Engineer: This site on a cyclophilin-like domain-containing protein from Alteromonadales mixes aromatic rings, acidic side chains and exposed backbone. A binder has to cover the greasy parts without leaving polar groups stripped of water and unpartnered.

The target is: MLVIQVGEHTLTADFADNSSAAALQQKLQQGPVTIDMRDYGGMEKVGDLGFTLPRNDEQMDTEAGDIILYLGKAFVIYYDHNSWSLTRLARVNNVSAAEMKRILTGQQLSVTLSLAE

The starting nanobody is: QVQLVESGGGLVQPRGSLRLSCAASGFTVSKVRMSWYRQAPGKEREMVSTISQNGGDTNYSDSVKGRFTISRDNAKNTVYLHMNSLKPEDTAVYYCNAGPGPFGPWGQGTQVTVSS

In silico complex, binder last:
């Protein structure tokens, strides 16, 4: 299970069943990853992973809680809706859409990715 | 091929108005959240406004609320930014954006200059 630390908030997410999510999980077995993220479009936080993962792009409609890989290198946390060709990495399982939007809207954030025990 | 072309910028007096256009090709604007950003010299690109894929949800930065309006014309595959009560601090290059984050797609931008 993916753990995303956003300030004082802890998000947990279930990994998608694809090679992109598996590759991220393998990287996180080597230790946590910290990403500086910015808000884009009033719908998402985006940051550079610092490494490249396999792409499994599909046309999809996002919603709050979708964890996305864009262009094989961008880590994206959605907190609102969009429709684009994207790779699903995980799905947040412990926070409502409204709380996602409250936590993630606005300023730059530093997030830390890790695996749950 | 996805392309975004901004137009409608120019020189305008304070308290004046402009309408910016963003003509899109390669995708359908009504299916995507569309955004306007701006970048003033020496500053980072900042969000100005967004419009949801269904058009029912719009968002504005605090600095432009009540003065700017985002809209779209689905038949023309075009997004607009209607700017009223313009101020010198609105001077910037304005960019249209679709899709996720800073990696694009972005247009080339259109310059808006509000004289002092």
């Amino acid at each position: 299970m993916l753990v995303i630390q956003v300030g004082e908030h802890t998000l947990t997410a279930d990994f998608a069943d694809n090679s992109s999510a598996a590759a991220l999980q393998q990287k996180l077995q080597q230790g946590p990853v910290t990403i500086d993220m910015r808000d884009y479009g009033g719908m998402e936080k985006v940051g550079d992973l610092g490494f490249t993962l396999p792409r499994n792009d599909e046309q999809m409609d996002t919603e709050a809680g979708d964890i996305i890989l864009y262009l094989g290198k961008a880590f994206v946390i959605y907190y609102d809706h969009n429709s684009w060709s994207l790779t699903r990495l995980a799905r947040v399982n412990n926070v409502s859409a409204a709380e996602m939007k409250r936590i993630l809207t606005g300023q730059q954030l530093s997030v830390t990715l890790s695996l749950a025990e | 091929q996805v392309q975004l072309v901004e137009s409608g910028g120019g020189l305008v007096q304070p308290r004046g108005s402009l309408r910016l256009s963003c003509a899109a090709s390669g995708f359908t604007v009504s299916k995507v959240r569309m955004s306007w950003y701006r970048q003033a010299p020496g500053k980072e690109r900042e969000m100005v406004s967004t419009i949801s894929q269904n058009g029912g949800d719009t968002n504005y930065s605090d600095s432009v609320k009540g003065r700017f309006t985002i809209s779209r014309d689905n038949a023309k595959n075009t997004v607009y930014l209607h700017m009223n009560s313009l101020k010198p601090e609105d001077t910037a290059v304005y960019y249209c954006n679709a899709g996720p984050g800073p990696f694009g797609p972005w247009g080339q931008g259109t310059q808006v200059t509000v004289s002092s």

Analyst: Structures and outcomes alike are computed, so a prediction rather than an experiment settles each comparison. Numbering runs sequentially along each chain, not by an antibody scheme. Each mutant is built on the best design so far, the reference. At first that is the starting nanobody, which has no reliable placement on the target.

Engineer: How does phenylalanine 27 to tryptophan, with proline 100 to arginine, compare with the reference?

Analyst: It is predicted to fall short. With these CDR1 and CDR3 substitutions the binder still has no clear placement, so contacts offer no explanation.

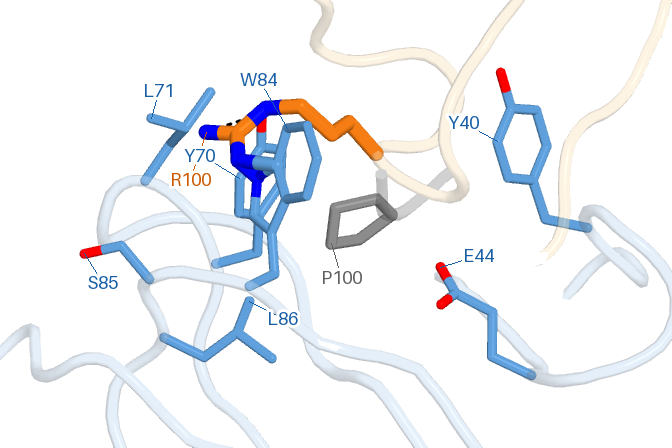
Proline 100 to arginine near target Tyr70 and Trp84, with the old side chain gray, the new one orange and target residues blue. Here and below, any dashes link polar atoms that lie close in one sampled model; the text goes by what most predictions agree on, which may be fewer bonds.

Engineer: Is glycine 99 to serine, with glycine 101 to arginine, worse at binding?

Analyst: Yes, it is predicted to be worse. Replacing glycines restricts the CDR3 backbone, but without a dependable pose the cause stays open.

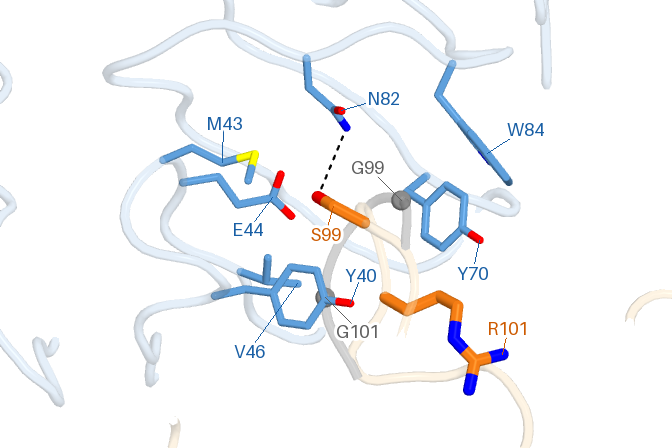
Glycine 99 to serine and glycine 101 to arginine, near target Glu44 and Trp84.

Engineer: Would serine 35 to tyrosine, with proline 100 to asparagine, hurt the grip?

Analyst: Yes, modelled binding weakens. CDR1 gains bulk and CDR3 loses a rigid ring, with no trustworthy contacts to interpret. The starting design remains the reference.

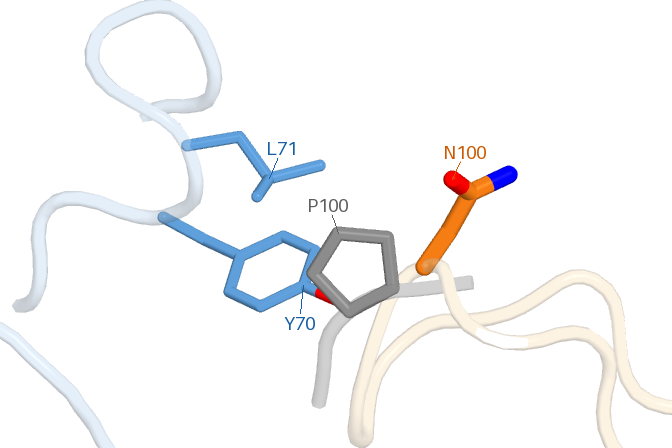
Proline 100 to asparagine near target Tyr70 and Leu71, with the old binder overlaid on the new pose.

Engineer: Is binding diminished by lysine 31 to arginine with phenylalanine 103 to tryptophan?

Analyst: No, predicted binding is enhanced, and a definite pose appears. In CDR1, Arg31 forms a salt bridge with target Asp61. In CDR3, Trp103 lies against target Val46, Asp48, Leu71, Lys73 and Ala74. The charge pair and the broader ring could each help, and both carry forward.

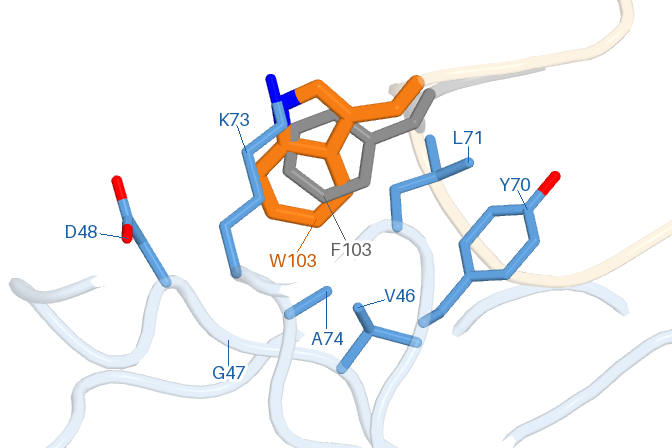
Phenylalanine 103 to tryptophan, near target Val46, Lys73 and Ala74.

Engineer: Rate serine 52 to arginine with proline 102 to threonine: helps, hurts, or neutral?

Analyst: It helps in the prediction and becomes the reference. Ser52 in CDR2 has no lasting contact, whereas Arg52 pairs with target Asp80, hydrogen-bonds to the backbone of Gly41 and Gly42, and rests on Met43. Arginine's charged, multi-donor tip plausibly suits an acid beside exposed backbone. Thr102 keeps proline's contact with target Tyr40 but not Val46. Binder Arg33 gains a salt bridge to target Glu44, while binder Tyr37 and Thr50 leave target Gly41.

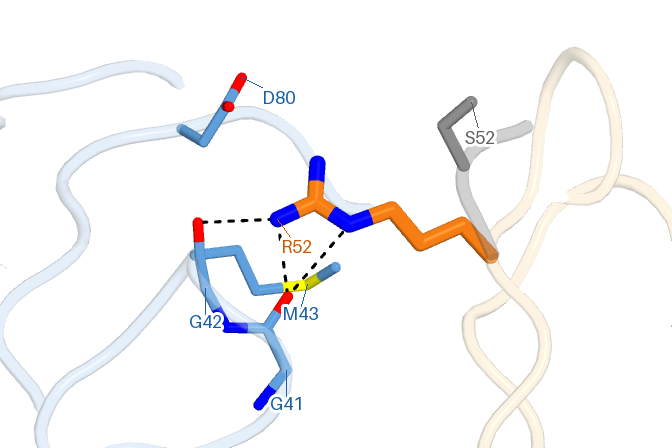
Serine 52 to arginine, near target Gly41, Gly42, Met43 and Asp80.

Engineer: Briefly: arginine 33 to tryptophan, plus arginine 52 to leucine, and binding?

Analyst: Predicted binding is greatly impaired, and the pose becomes uncertain. Neither hydrophobic replacement can reproduce the salt bridges to target Glu44 and Asp80, a likely reason.

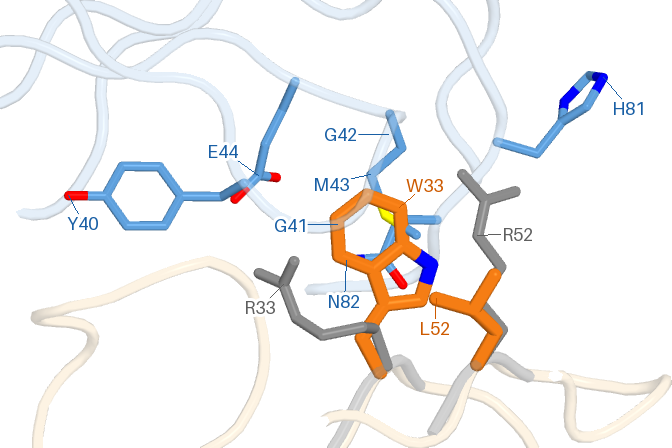
Arginine 33 to tryptophan and arginine 52 to leucine, overlaid on the earlier pose near target Glu44 and Asp80.

Engineer: How does glycine 101 to arginine, with threonine 102 to alanine, compare in affinity?

Analyst: It is predicted to fall far short, with no settled placement. In the reference, the Gly101 backbone hydrogen-bonds to target Glu44 and Thr102 meets target Tyr40. Arginine may crowd that close approach, while alanine offers less surface.

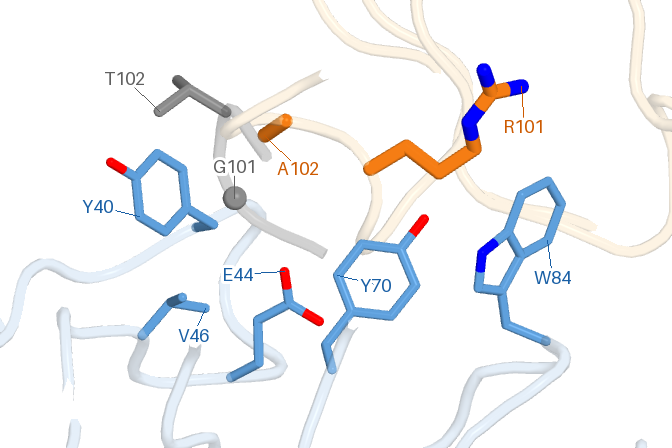
Glycine 101 to arginine and threonine 102 to alanine, overlaid on the earlier pose near target Tyr40 and Glu44.

Engineer: Is phenylalanine 27 to leucine, with threonine 102 to serine, worse?

Analyst: Yes, far worse in the prediction. Leu27 still meets target Trp84, though without an aromatic ring, and Ser102, lacking threonine's methyl, only grazes target Tyr40. Binder Arg33 also loses its backbone hydrogen bond to target Asn82, and Arg52 its contact with target Met43. Thinner packing at either position could be responsible.

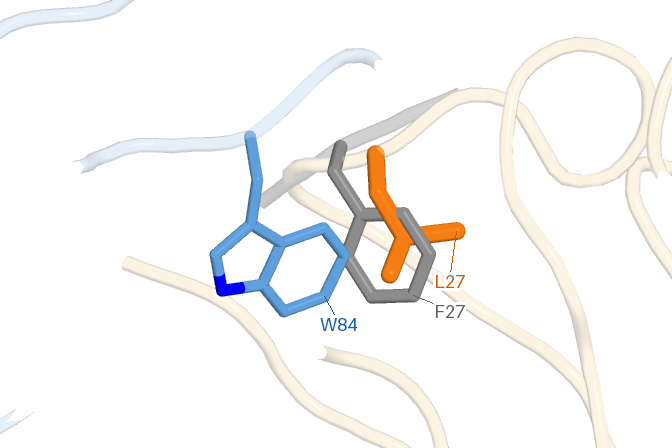
Phenylalanine 27 to leucine, beside target Trp84.

Engineer: Would arginine 33 to lysine, with proline 100 to methionine, hurt the grip?

Analyst: Yes, computed binding weakens sharply and no reliable pose remains. Pro100 nestles against target Tyr70, Trp84 and Leu86, and flexible methionine may fail to hold that loop shape. Lysine keeps Arg33's charge but may fit target Met43 and Glu44 less well.

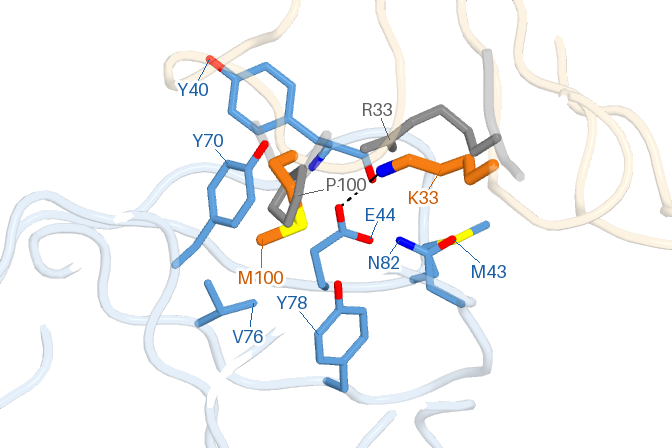
Proline 100 to methionine and arginine 33 to lysine, near target Met43, Glu44 and Tyr70.

Engineer: Is binding diminished by glycine 104 to phenylalanine?

Analyst: Yes, greatly, according to the prediction, and the placement turns doubtful. The Gly104 backbone hydrogen-bonds to target Tyr70. This lone substitution suggests that CDR3 needs glycine's small size or backbone freedom there.

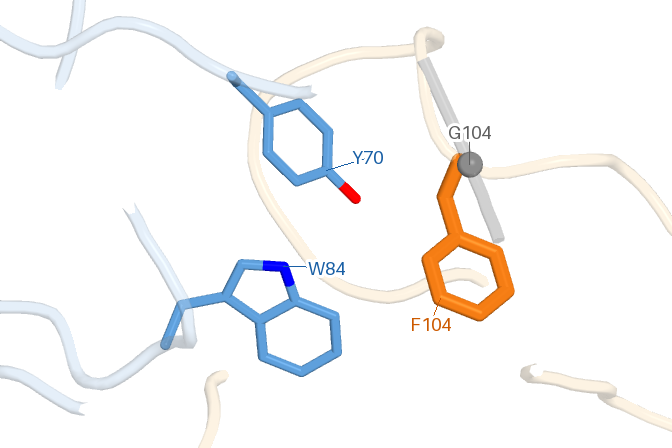
Glycine 104 to phenylalanine, near target Tyr70 and Trp84.

Engineer: How do you rate arginine 52 to tyrosine with glycine 104 to tyrosine?

Analyst: It hurts predicted binding badly, leaving no clear pose. Tyr52 has no positive charge for target Asp80, and Tyr104 again puts a ring where the backbone approaches target Tyr70. Either might suffice.

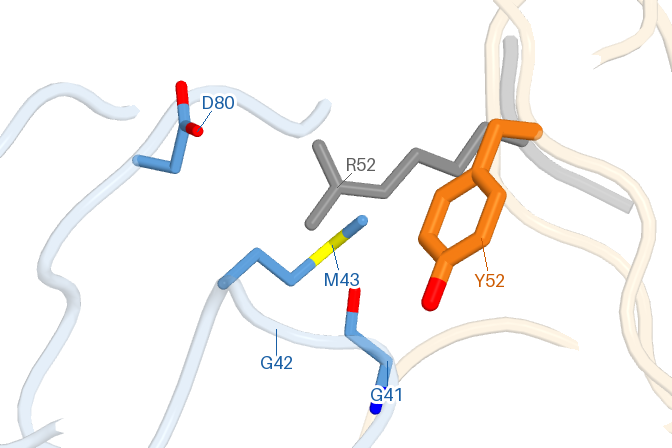
Arginine 52 to tyrosine, overlaid on the earlier pose near target Gly42 and Asp80.

Engineer: Briefly: aspartate 57 to phenylalanine, plus tryptophan 103 to tyrosine?

Analyst: That improves modelled binding, and both carry forward. Tyr103 keeps tryptophan's current contacts with target Tyr70, Lys73 and Ala74, trading Asp48 for Val46, perhaps a better partner for a ring. Position 57 in CDR2 makes no steady contact before or after. Binder Gln53 now meets target His81, and Arg52 loses its bond to target Gly41. Neither substitution can take sole credit.

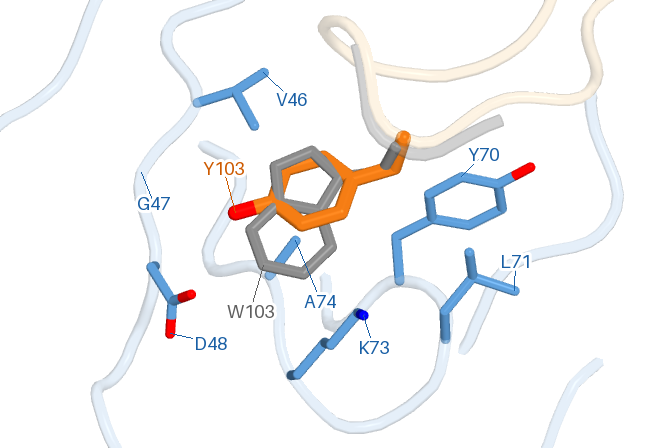
Tryptophan 103 to tyrosine, near target Val46, Tyr70, Lys73 and Ala74.

Engineer: How does proline 100 to tyrosine, with tyrosine 103 to arginine, compare?

Analyst: Its expected affinity falls far short of the reference, and its placement is unresolved. Both original rings lie against target Tyr70. Tyrosine may be too large for proline's space, and Arg103 would bring positive charge near target Lys73.

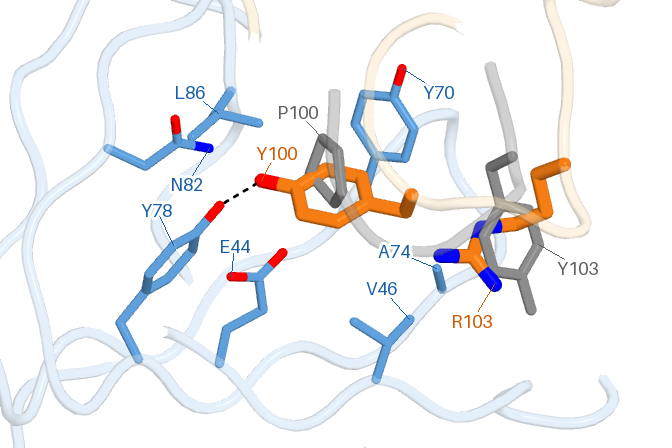
Proline 100 to tyrosine and tyrosine 103 to arginine, near target Val46, Tyr70 and Leu86.

Engineer: Is valine 32 to serine, with asparagine 54 to glycine, worse?

Analyst: No, it is predicted to be better and becomes the reference. In CDR1, Val32 simply leans on target Ser83 and Trp84. Ser32 keeps the Trp84 contact and hydrogen-bonds to the Ser83 backbone, plausibly satisfying a polar group that valine cannot. Binder Arg52 regains its bond to target Gly41. Position 54 has no lasting contact either way, but could affect the shape of CDR2.

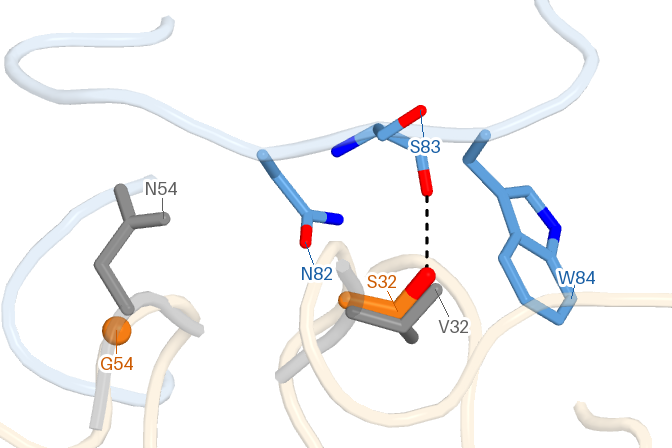
Valine 32 to serine and asparagine 54 to glycine, with target Asn82, Ser83 and Trp84.

Engineer: Would serine 32 to leucine, with arginine 52 to valine, hurt the grip?

Analyst: Yes, predicted binding weakens greatly. Leu32 still touches target Trp84 but forfeits the hydrogen bond to Ser83. Val52 merely brushes target Gly41, giving up arginine's backbone bonds and salt bridge to Asp80. Those losses apparently outweigh any relief from removing a positive charge near target Lys101.

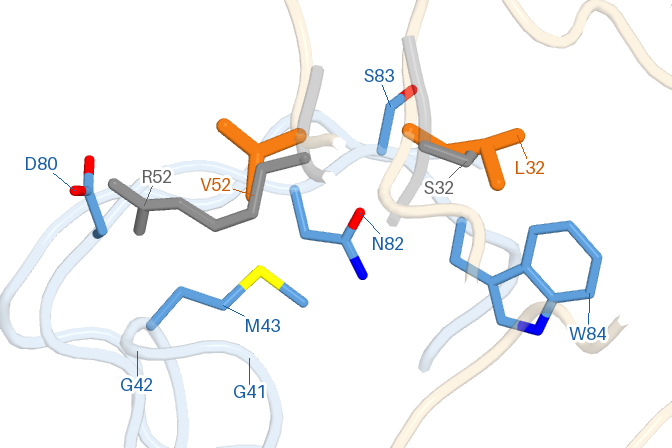
Arginine 52 to valine and serine 32 to leucine, near target Gly41, Asp80, Ser83 and Trp84.

Engineer: Is binding diminished by threonine 50 to valine with glycine 101 to tyrosine?

Analyst: Yes, severely in the prediction, with no dependable pose. Thr50 in CDR2 hardly reaches target Gly41, so a ring disrupting Gly101's backbone bond to target Glu44 seems the likelier cause, though it is not isolated.

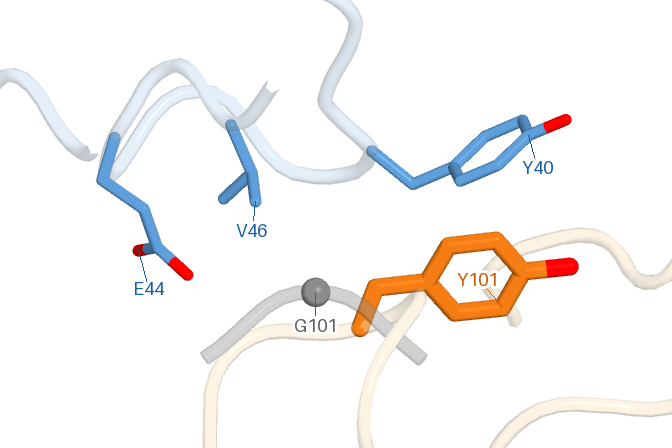
Glycine 101 to tyrosine, near target Tyr40, Glu44 and Val46.

Engineer: Rate glutamine 53 to glycine: helps, hurts, or neutral?

Analyst: It helps predicted binding and carries forward. Yet glutamine's contact with target His81 disappears, and binder Arg52 loses its bond to target Gly41 and its contact with Met43. The contacts do not explain this gain.

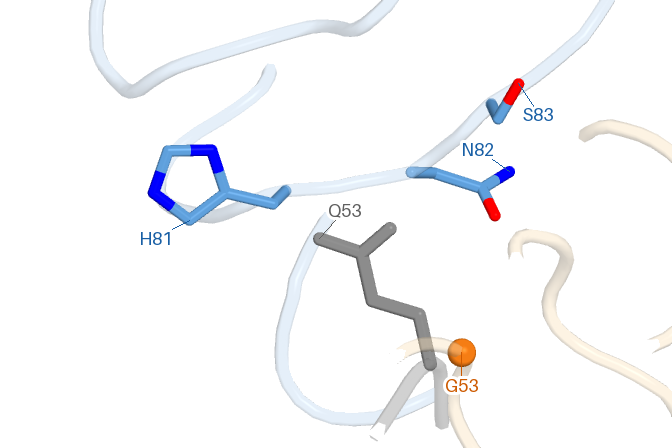
Glutamine 53 to glycine, near target His81, Asn82 and Ser83.

Engineer: Briefly: arginine 52 to serine and binding?

Analyst: It strongly impairs computed binding. Serine only skims target Met43, losing the Asp80 salt bridge and the Gly42 backbone bond. Binder Arg33 picks up a salt bridge to target Glu44, which does not compensate. This reversal isolates Arg52's value, probably a matter of reach and charge.

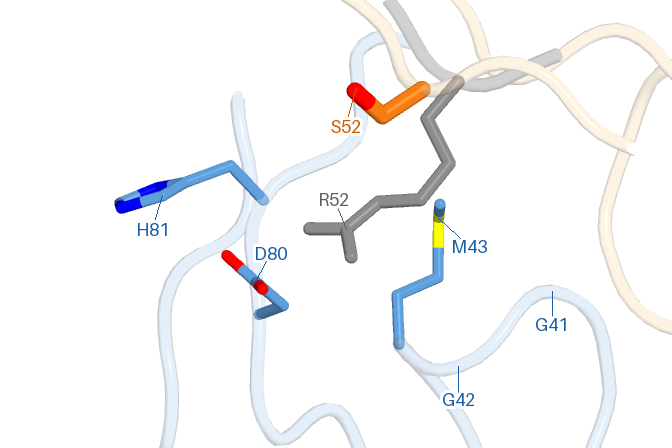
Arginine 52 to serine, near target Gly42, Met43 and Asp80.

Engineer: How does arginine 31 to lysine, with glycine 104 to alanine, compare?

Analyst: It is predicted to fall far short. Arg31 pairs with target Asp61 and bonds backbone to backbone with Ser83, whereas Lys31 scarcely reaches either. Ala104 loses the hydrogen bond to target Tyr70, and binder Arg52 its bond to target Gly42. Even conservative changes seem to upset the fit, though their shares cannot be separated.

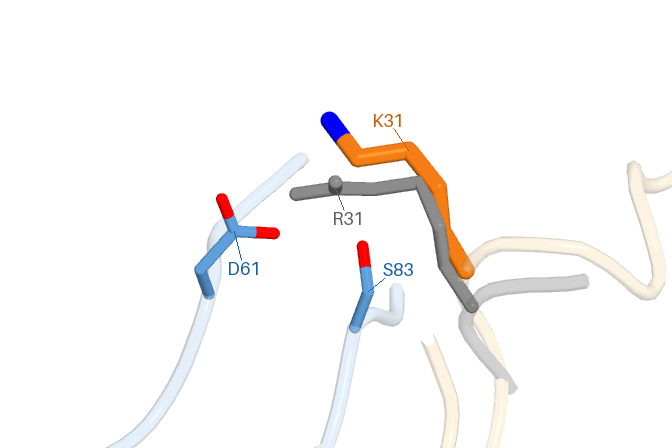
Arginine 31 to lysine, near target Asp61 and Ser83.

Engineer: Which design comes out best overall?

Analyst: The one carrying Arg31, Ser32, Arg52, Gly53, Gly54, Phe57, Thr102 and Tyr103. It is predicted to bind far better than the start, with a confidently modelled interface.

Its sequence is: QVQLVESGGGLVQPRGSLRLSCAASGFTVSRSRMSWYRQAPGKEREMVSTIRGGGGFTNYSDSVKGRFTISRDNAKNTVYLHMNSLKPEDTAVYYCNAGPGTYGPWGQGTQVTVSS

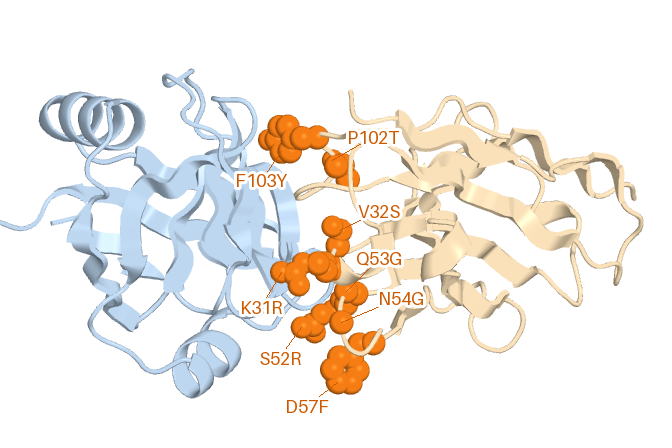
The whole final complex, with the target pale blue, the binder pale orange and side chains that differ from the start as orange spheres.

Engineer: What does this target want from a binder?

Analyst: The predictions favor arginines that reach its acids: binder Arg52 for target Asp80 and the Gly42 backbone and, on evidence from paired substitutions, Arg31 for target Asp61. They favor surrounding target Trp84 with binder Phe27, Ser32, Ala98, Pro100 and Pro105, with the small, polar Ser32 also bonding to target backbone. An aromatic ring at binder position 103 covers target Val46, Tyr70, Lys73 and Ala74, while binder Thr102 meets target Tyr40 and binder Arg33 meets target Met43 and Asn82.

They also favor glycine at binder positions 101 and 104, whose backbones bond to target Glu44 and Tyr70, and at 53, for reasons the contacts leave unclear. The changes to avoid, mostly judged in pairs, are enlarging those CDR3 glycines, replacing Pro100, trimming the side chains at 27 and 102, and exchanging the interface arginines, even for lysine.